# Covering a greasy patch on a charged surface: a nanobody against a PC4-like domain

How does a binder cover oily side chains without wasting the polar groups around them? That is the problem posed by this site on the transcriptional coactivator p15 (PC4) C-terminal domain-containing protein from Autobranchia. Strands and a helix put aromatic and aliphatic residues side by side, ringed by lysines and glutamates, while the strands also offer backbone groups for hydrogen bonding. The binder is a nanobody of 114 residues. Every structure here is modelled and every verdict on binding computed; nothing has been measured.

Target sequence: MTSSSSCGSIGFHRSKFVQAKEWKDQIRIDVREWELKDGKLIPTRKGISLSLNRWKLLTNSFDKLDQALAEQKDHSSHLGRNVYSSVQARANCVNIRQYWLPPNETEVVPTRKGITLRPGEYAKLKDVASVIGDFVPELNSIVPCPYSSDHQNQLGFLRCSECNPDNFLVW

Starting nanobody: QVQLQESGGGLVQAGGSLRLSCAASGSELRLNAAGWYRQAPGKQREFVAISGLLSTKYAGSVKGRFTISRDNAKNTVYLQMNSLEPEDTAVYYCNVLKGDEEYWGQGTQVTVSA

A model of the two together, with the target as the first chain:
Amino acid sequence: MTSSSSCGSIGFHRSKFVQAKEWKDQIRIDVREWELKDGKLIPTRKGISLSLNRWKLLTNSFDKLDQALAEQKDHSSHLGRNVYSSVQARANCVNIRQYWLPPNETEVVPTRKGITLRPGEYAKLKDVASVIGDFVPELNSIVPCPYSSDHQNQLGFLRCSECNPDNFLVW
Amino acid sequence: QVQLQESGGGLVQAGGSLRLSCAASGSELRLNAAGWYRQAPGKQREFVAISGLLSTKYAGSVKGRFTISRDNAKNTVYLQMNSLEPEDTAVYYCNVLKGDEEYWGQGTQVTVSA
Repeated sequence: MTSSSSCGSIGFHRSKFVQAKEWKDQIRIDVREWELKDGKLIPTRKGISLSLNRWKLLTNSFDKLDQALAEQKDHSSHLGRNVYSSVQARANCVNIRQYWLPPNETEVVPTRKGITLRPGEYAKLKDVASVIGDFVPELNSIVPCPYSSDHQNQLGFLRCSECNPDNFLVW
Repeated sequence: QVQLQESGGGLVQAGGSLRLSCAASGSELRLNAAGWYRQAPGKQREFVAISGLLSTKYAGSVKGRFTISRDNAKNTVYLQMNSLEPEDTAVYYCNVLKGDEEYWGQGTQVTVSA
């Protein structure tokens, strides 16, 4: 098996930062690499901005992500539309990433909108998740789309562009 | 439009402490990255500290001596500066990043005498 997959690229020592921010009148949770450039600490393109709905689904996936890391097994959890959290067992890391199906292709590919977390970084993300509701109280009223009553049957689930795990054709 | 007002600068002897404040208006700081930069005479402005929601980062030269914090109810970010050294003498600027837009305060002078 190759030893060069996934977390091997993490030798780059950038700071990973979690912040709330507003976009199109909605609060999002941004998980992103930041770098010192020309004397300023600025966000890079390596990261992902999650709706509060997708953030809650991420936190709901922590138990399965933890189990996958401990058991050294692959895992993937749908966070809405084309966004997934996953464990690549051989790389021993957690990935939060957007995927898409390129035109005229048959295989889904990862996009650059995502972040890969080493176990220590993932643990810090979970620490943030345990207290974030104090700072973003809007999270307290969110019921993630798959758990709403109108999505509890398979037809409602598959009709929703956010809930359908095979919705890779939309950005 | 975000407006930033720094305060708390002054003259202090080496080994002393100061607390800088940066009050923001026009945006909620909990939805922004906020931080501090400084510029000594004849030098380029340099990073000191930044606070996201719960994440902080410090320049190596101030780590362990300076602490950034927030009071979201007062819409204010603070820089507690302990064990001050003459090399910390500079104008300190508050900085807020709101999406792709950056905002700066007017600066507050910190002078550390030997």

Numbering runs sequentially along each chain, not by an antibody scheme. On the target, F17, W34, L36 and L41 form the strand side of the patch, and V128, V131, I132 and F135 the helix side. The starting nanobody is the first parent; a mutation joins the parent only when a step improves the predicted binding.

## The tip of CDR1 and the run of CDR2

Is the R30Y, S55A, K57M variant predicted to be a stronger binder than the parent?

No, it is predicted to be weaker, and the parent stays. In the parent, R30 in CDR1 hydrogen-bonds to the backbone of target F135 and forms a salt bridge with E138. In CDR2, S55 packs against F17, while K57 hydrogen-bonds to S15 and touches F17 and L41. The variant has no reliable modelled pose, so its contacts can't explain the result, and the three mutations can't be told apart.

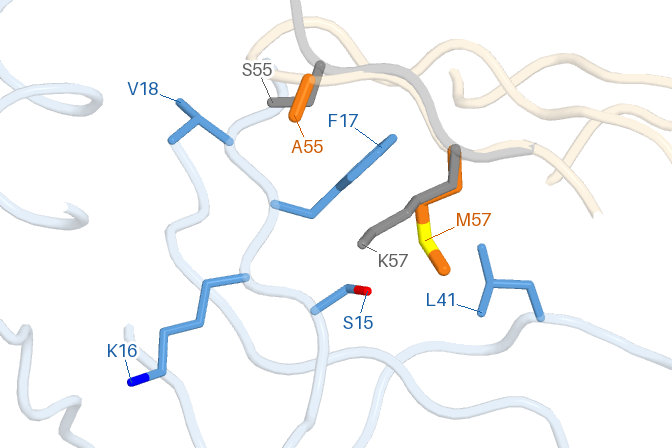
R30Y, S55A, K57M: close-up of S55A and K57M near target residues S15, K16, F17, V18 and L41, with the old side chains gray, the new ones orange and the target's residues blue. Here and below, any dashes link polar atoms that lie close in one sampled model; the text goes by what most predictions agree on, which may be fewer bonds.

Is S55M alone expected to bind the target worse?

Yes, worse, so the parent is unchanged. S55 is a small CDR2 residue resting against target F17. Methionine is much larger, and perhaps there is little room for it here. That is only an inference, because the model doesn't place M55 with confidence.

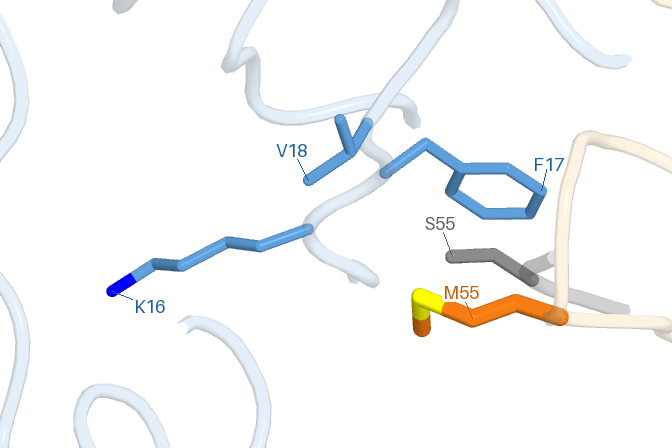
S55M beside target residues K16, F17 and V18.

Does K57M cost anything in predicted binding?

No, it gains, and K57M enters the parent. M57 gives up the hydrogen bond to target S15 but still packs on S15, F17 and L41. Elsewhere, A33 loses its contact with W34. The likely benefit is the removal of a positive charge from beside the oily F17 and L41.

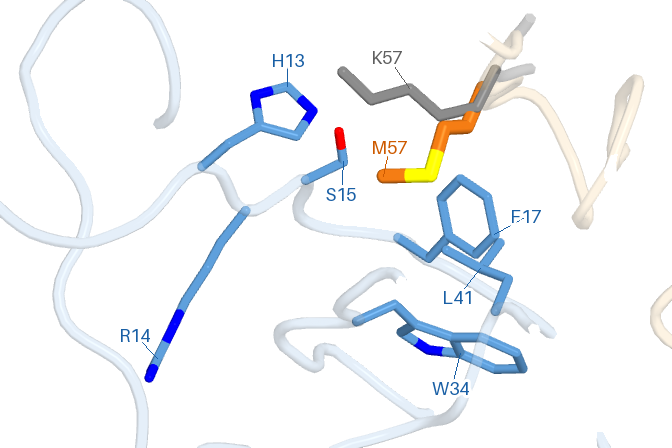
K57M with target residues H13, R14, S15, F17, W34 and L41.

## From the helix to the strands

Does the R30F, G99N variant retain less predicted affinity than the parent?

Yes, it retains less, and neither mutation is kept. F30 trades the arginine's polar contacts for packing on V128, V131, I132 and F135 of the target helix. In CDR3, G99 has no steady contact, whereas the N99 side chain hydrogen-bonds to the backbone of E22. The pose also shifts, and framework Y37 loses its contacts with K40 and L41. Those losses may outweigh the gains, but the contacts don't settle it.

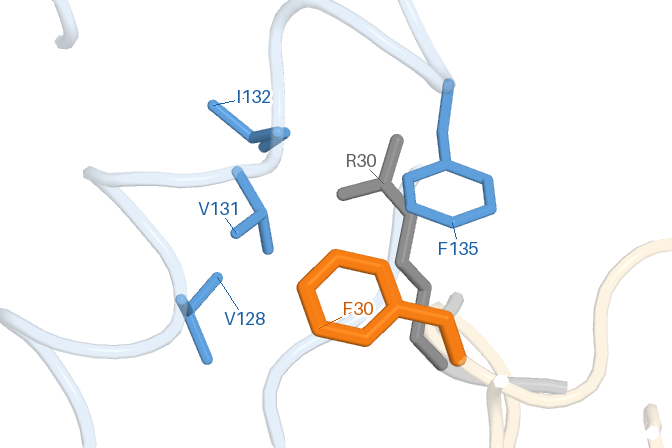
R30F facing target residues V128, V131, I132 and F135.

Is the M57A variant predicted to be a stronger binder than the parent?

No, the two are predicted to be about equal, and M57 stays. A57 keeps only the packing on target F17, losing S15 and L41, while A33 regains W34. Alanine is uncharged, as methionine is, which may be why this smaller side chain is tolerated.

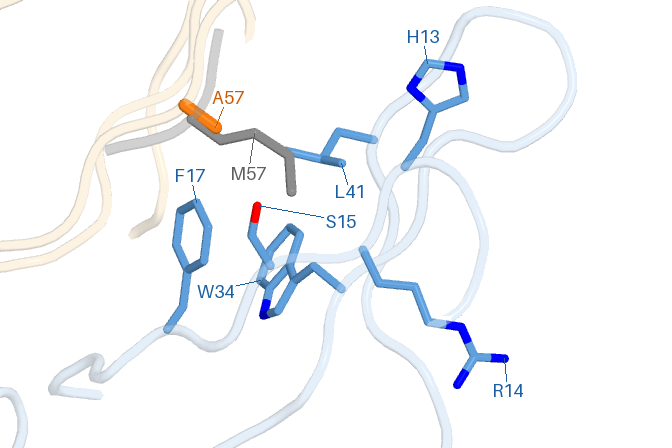
M57A with target residues H13, R14, S15, F17, W34 and L41.

Is the I50L, S55I, E102Q variant going to bind the target worse, as modelled?

Yes, far worse, and the parent stands. In CDR2, I50 packs on target F17, W34 and L41, while S55 touches F17 and hydrogen-bonds through its side chain to the backbone of V18. In CDR3, E102 forms a salt bridge with K40. None of the replacements is placed reliably. Isoleucine can't make the serine's hydrogen bond, which may contribute, but the step doesn't isolate any one mutation.

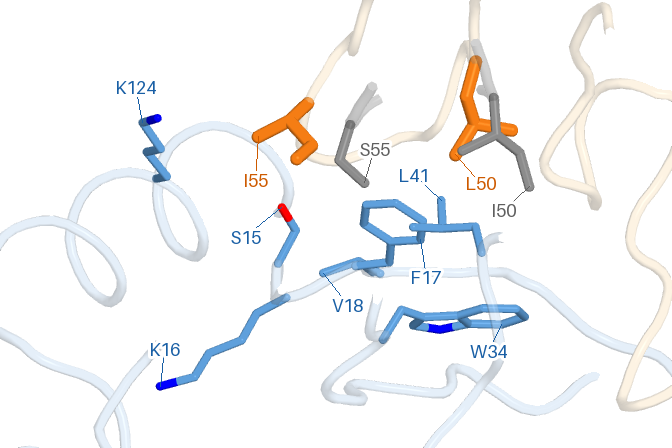
I50L and S55I near target residues S15, K16, F17, V18, W34, L41 and K124.

## CDR1 and CDR3 along the strands

Does R30F, A33L, E102D cost anything in predicted binding?

No, it gains, and all three mutations are carried forward. F30 packs on target V131, I132 and F135. L33 reaches F17, Q19 and W34, where A33 made only marginal contact with Q19 and W34. D102 loses the salt bridge with K40. The pose shifts, and L31 now pairs backbone to backbone with A20. The added hydrophobic surface in CDR1 probably outweighs the lost charge pair, though the mutations are not separated.

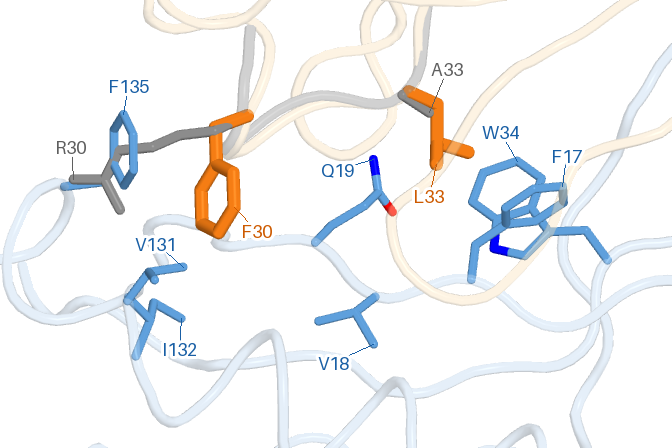
R30F and A33L with target residues F17, V18, Q19, W34, V131, I132 and F135.

Does the G99N variant retain less predicted affinity than the parent?

No, it holds more, and N99 joins the parent. G99 hydrogen-bonds through its own backbone to target Q19. N99 instead uses its side chain to hydrogen-bond to the backbone of E22, and packs on E22 as well. Glycine has no side chain to offer, so the new polar group is a plausible source of the gain.

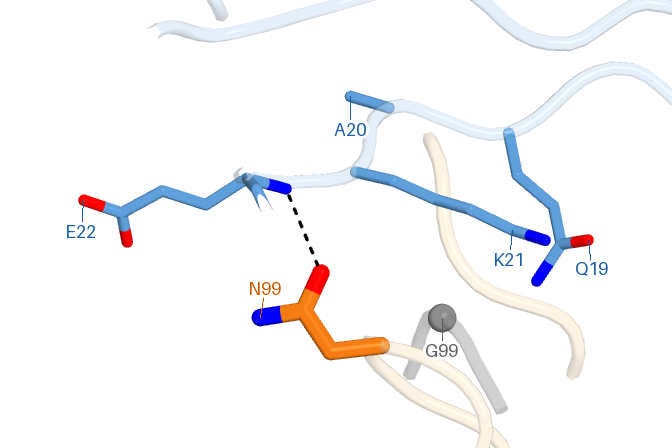
G99N beside target residues Q19, A20, K21 and E22.

Is the L31E, L53M, L97W variant predicted to be a stronger binder than the parent?

No, it is far weaker, and the parent is kept. In CDR1, L31 packs on target A20 and I132 and pairs with the A20 backbone. L53 in CDR2 packs on V128, and L97 in CDR3 on W34. The variant has no dependable pose. Glutamate would bring a negative charge to L31's oily surroundings, a likely problem, but the three mutations arrive together.

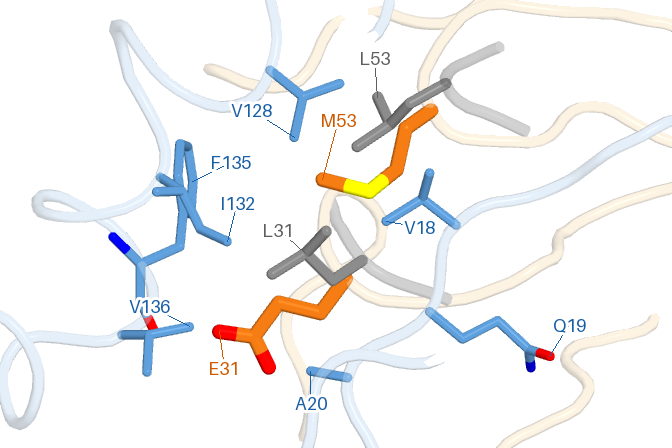
L31E and L53M near target residues V18, Q19, A20, V128, I132, F135 and V136.

Is the F30L, I50T, N99F variant expected to bind the target worse?

Yes, worse, so nothing changes in the parent. L30 still packs on target V131 and F135, and T50 still touches F17 and L41. F99 spreads over A20, K21 and E22 but can't make the asparagine's side-chain hydrogen bond to E22. That loss may matter, though the blame can't be assigned.

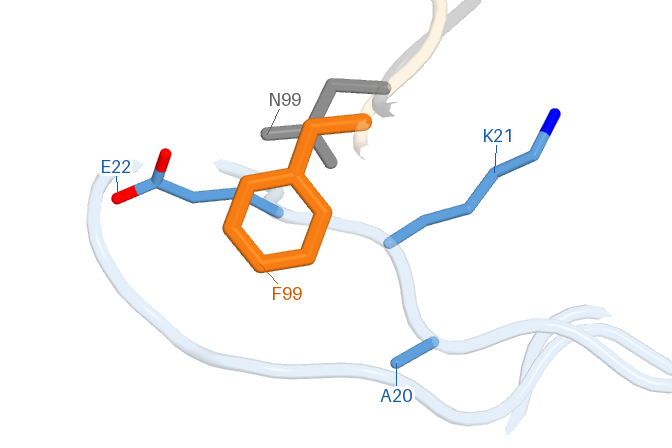
N99F with target residues A20, K21 and E22.

## L31 and its CDR2 neighbours

Does L53Y, S55G cost anything in predicted binding?

No, it gains, and both mutations enter the parent. Y53 packs on target V128, just as L53 does. S55 hydrogen-bonds through its side chain to the backbone of K16, and G55 replaces this with backbone-to-backbone pairing. L31 also picks up V18 and Q19. Glycine may help by keeping the link to K16 with no side chain to accommodate, but the share of each mutation is unknown.

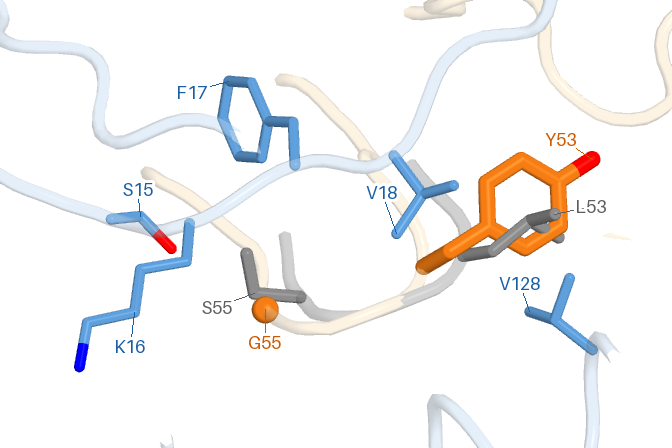
L53Y and S55G near target residues S15, K16, F17, V18 and V128.

Does the L31T, Y53L variant retain less predicted affinity than the parent?

Yes, it retains less, and the parent remains. T31 keeps its packing and backbone pairing with target A20 but loses V18, Q19, V128 and I132. L53 packs on V18 and V128, while G52 and G55 lose their backbone pairing with V18 and K16. Threonine is smaller and more polar than leucine, so it probably covers the patch less well.

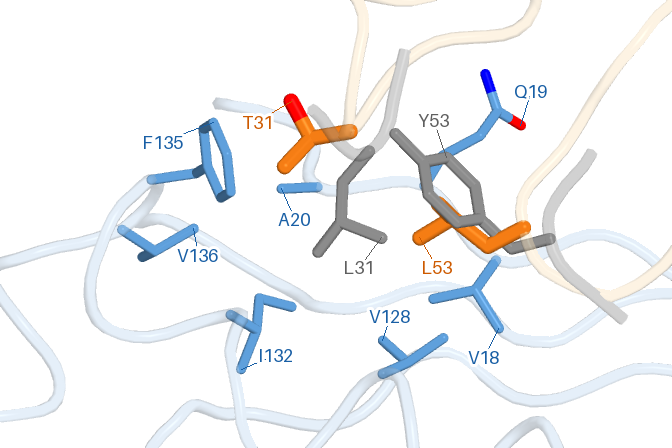
L31T and Y53L with target residues V18, Q19, A20, V128, I132, F135 and V136.

Is the Y53F variant predicted to be a stronger binder than the parent?

No, it is about equal, and Y53 stays. Both side chains pack on target V128. The two differ only by a hydroxyl group, which seems to add little here.

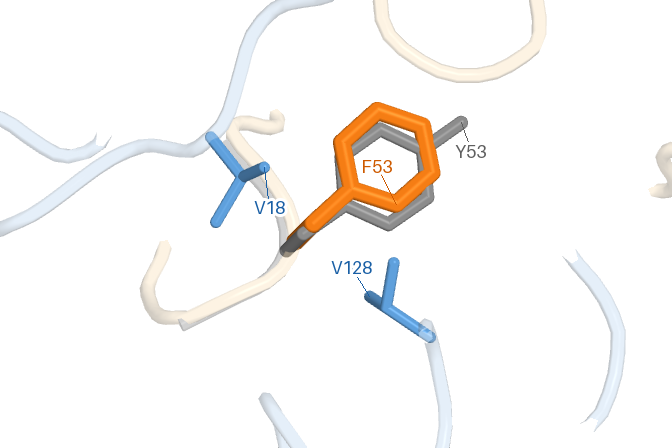
Y53F beside target residues V18 and V128.

Is L31T on its own going to bind the target worse, by the model's reckoning?

Yes, far worse, so L31 stays. T31 again keeps only A20, and framework F47 loses target L41. With no other mutation present, the drop belongs to this one, and the loss of oily surface is the likely reason. Why it falls further here than alongside Y53L, the contacts don't say.

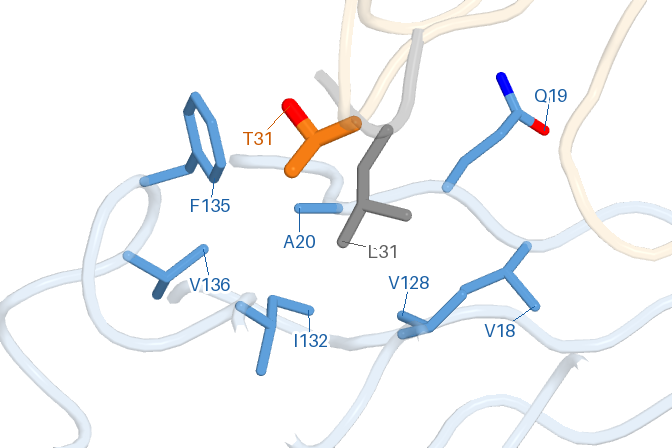
L31T with target residues V18, Q19, A20, V128, I132, F135 and V136.

Does M57Y cost anything in predicted binding?

Yes, a great deal of it is lost, and M57 is retained. M57 packs on target residues H13, R14, S15, F17, W34, E35, L36 and L41. Y57 gains a hydrogen bond to H13 but keeps packing only on H13, S15, L36 and L41. Nearby, G52, G55 and T56 lose their backbone hydrogen bonds to V18, K16 and S15. The bulkier tyrosine may disturb this stretch of CDR2.

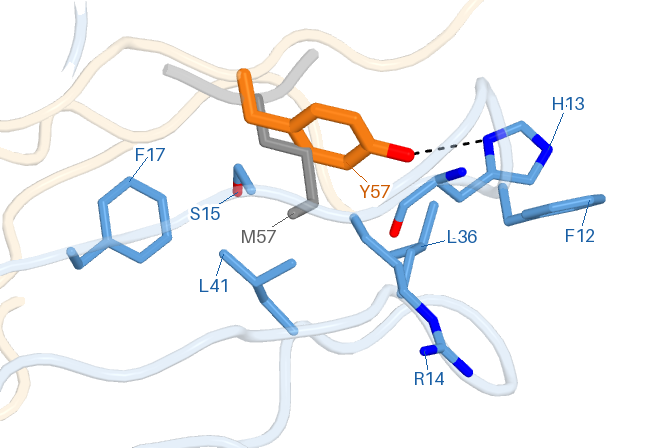
M57Y near target residues F12, H13, R14, S15, F17, L36 and L41.

The best design overall is therefore the parent carrying R30F, A33L, L53Y, S55G, K57M, G99N and E102D. It is predicted to bind far better than the starting nanobody.

Final nanobody: QVQLQESGGGLVQAGGSLRLSCAASGSELFLNLAGWYRQAPGKQREFVAISGYLGTMYAGSVKGRFTISRDNAKNTVYLQMNSLEPEDTAVYYCNVLKNDEDYWGQGTQVTVSA

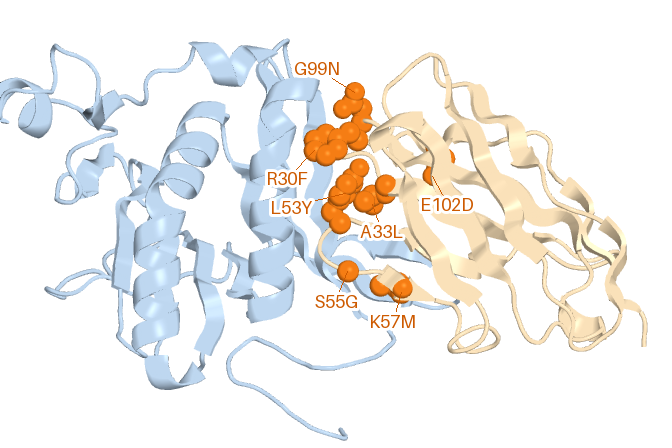
The whole final complex, with the target pale blue, the binder pale orange and the side chains that differ from the start shown as orange spheres.

## What this target wants from a binder

The predictions favor an oily CDR1. Position 31 has the clearest case: leucine spans the strand and helix sides of the patch, and threonine alone is far worse. Phenylalanine at 30 and leucine at 33 suit their hydrophobic surroundings, but they succeed only as part of a group, and F30 also appears in a losing pair.

In CDR2, position 57 favors an uncharged side chain; methionine and alanine score alike, while lysine and tyrosine do worse. Position 55 appears to want to stay small: methionine alone is worse, and glycine does well alongside Y53. At 53, tyrosine and phenylalanine are interchangeable against V128.

In CDR3, asparagine at 99 suits the exposed backbone of E22. The salt bridge from 102 to K40 looks dispensable, though that change was never tested alone. I50 and L97 face the strand-side patch, and their replacements appear only in losing groups, so keeping them is the cautious choice.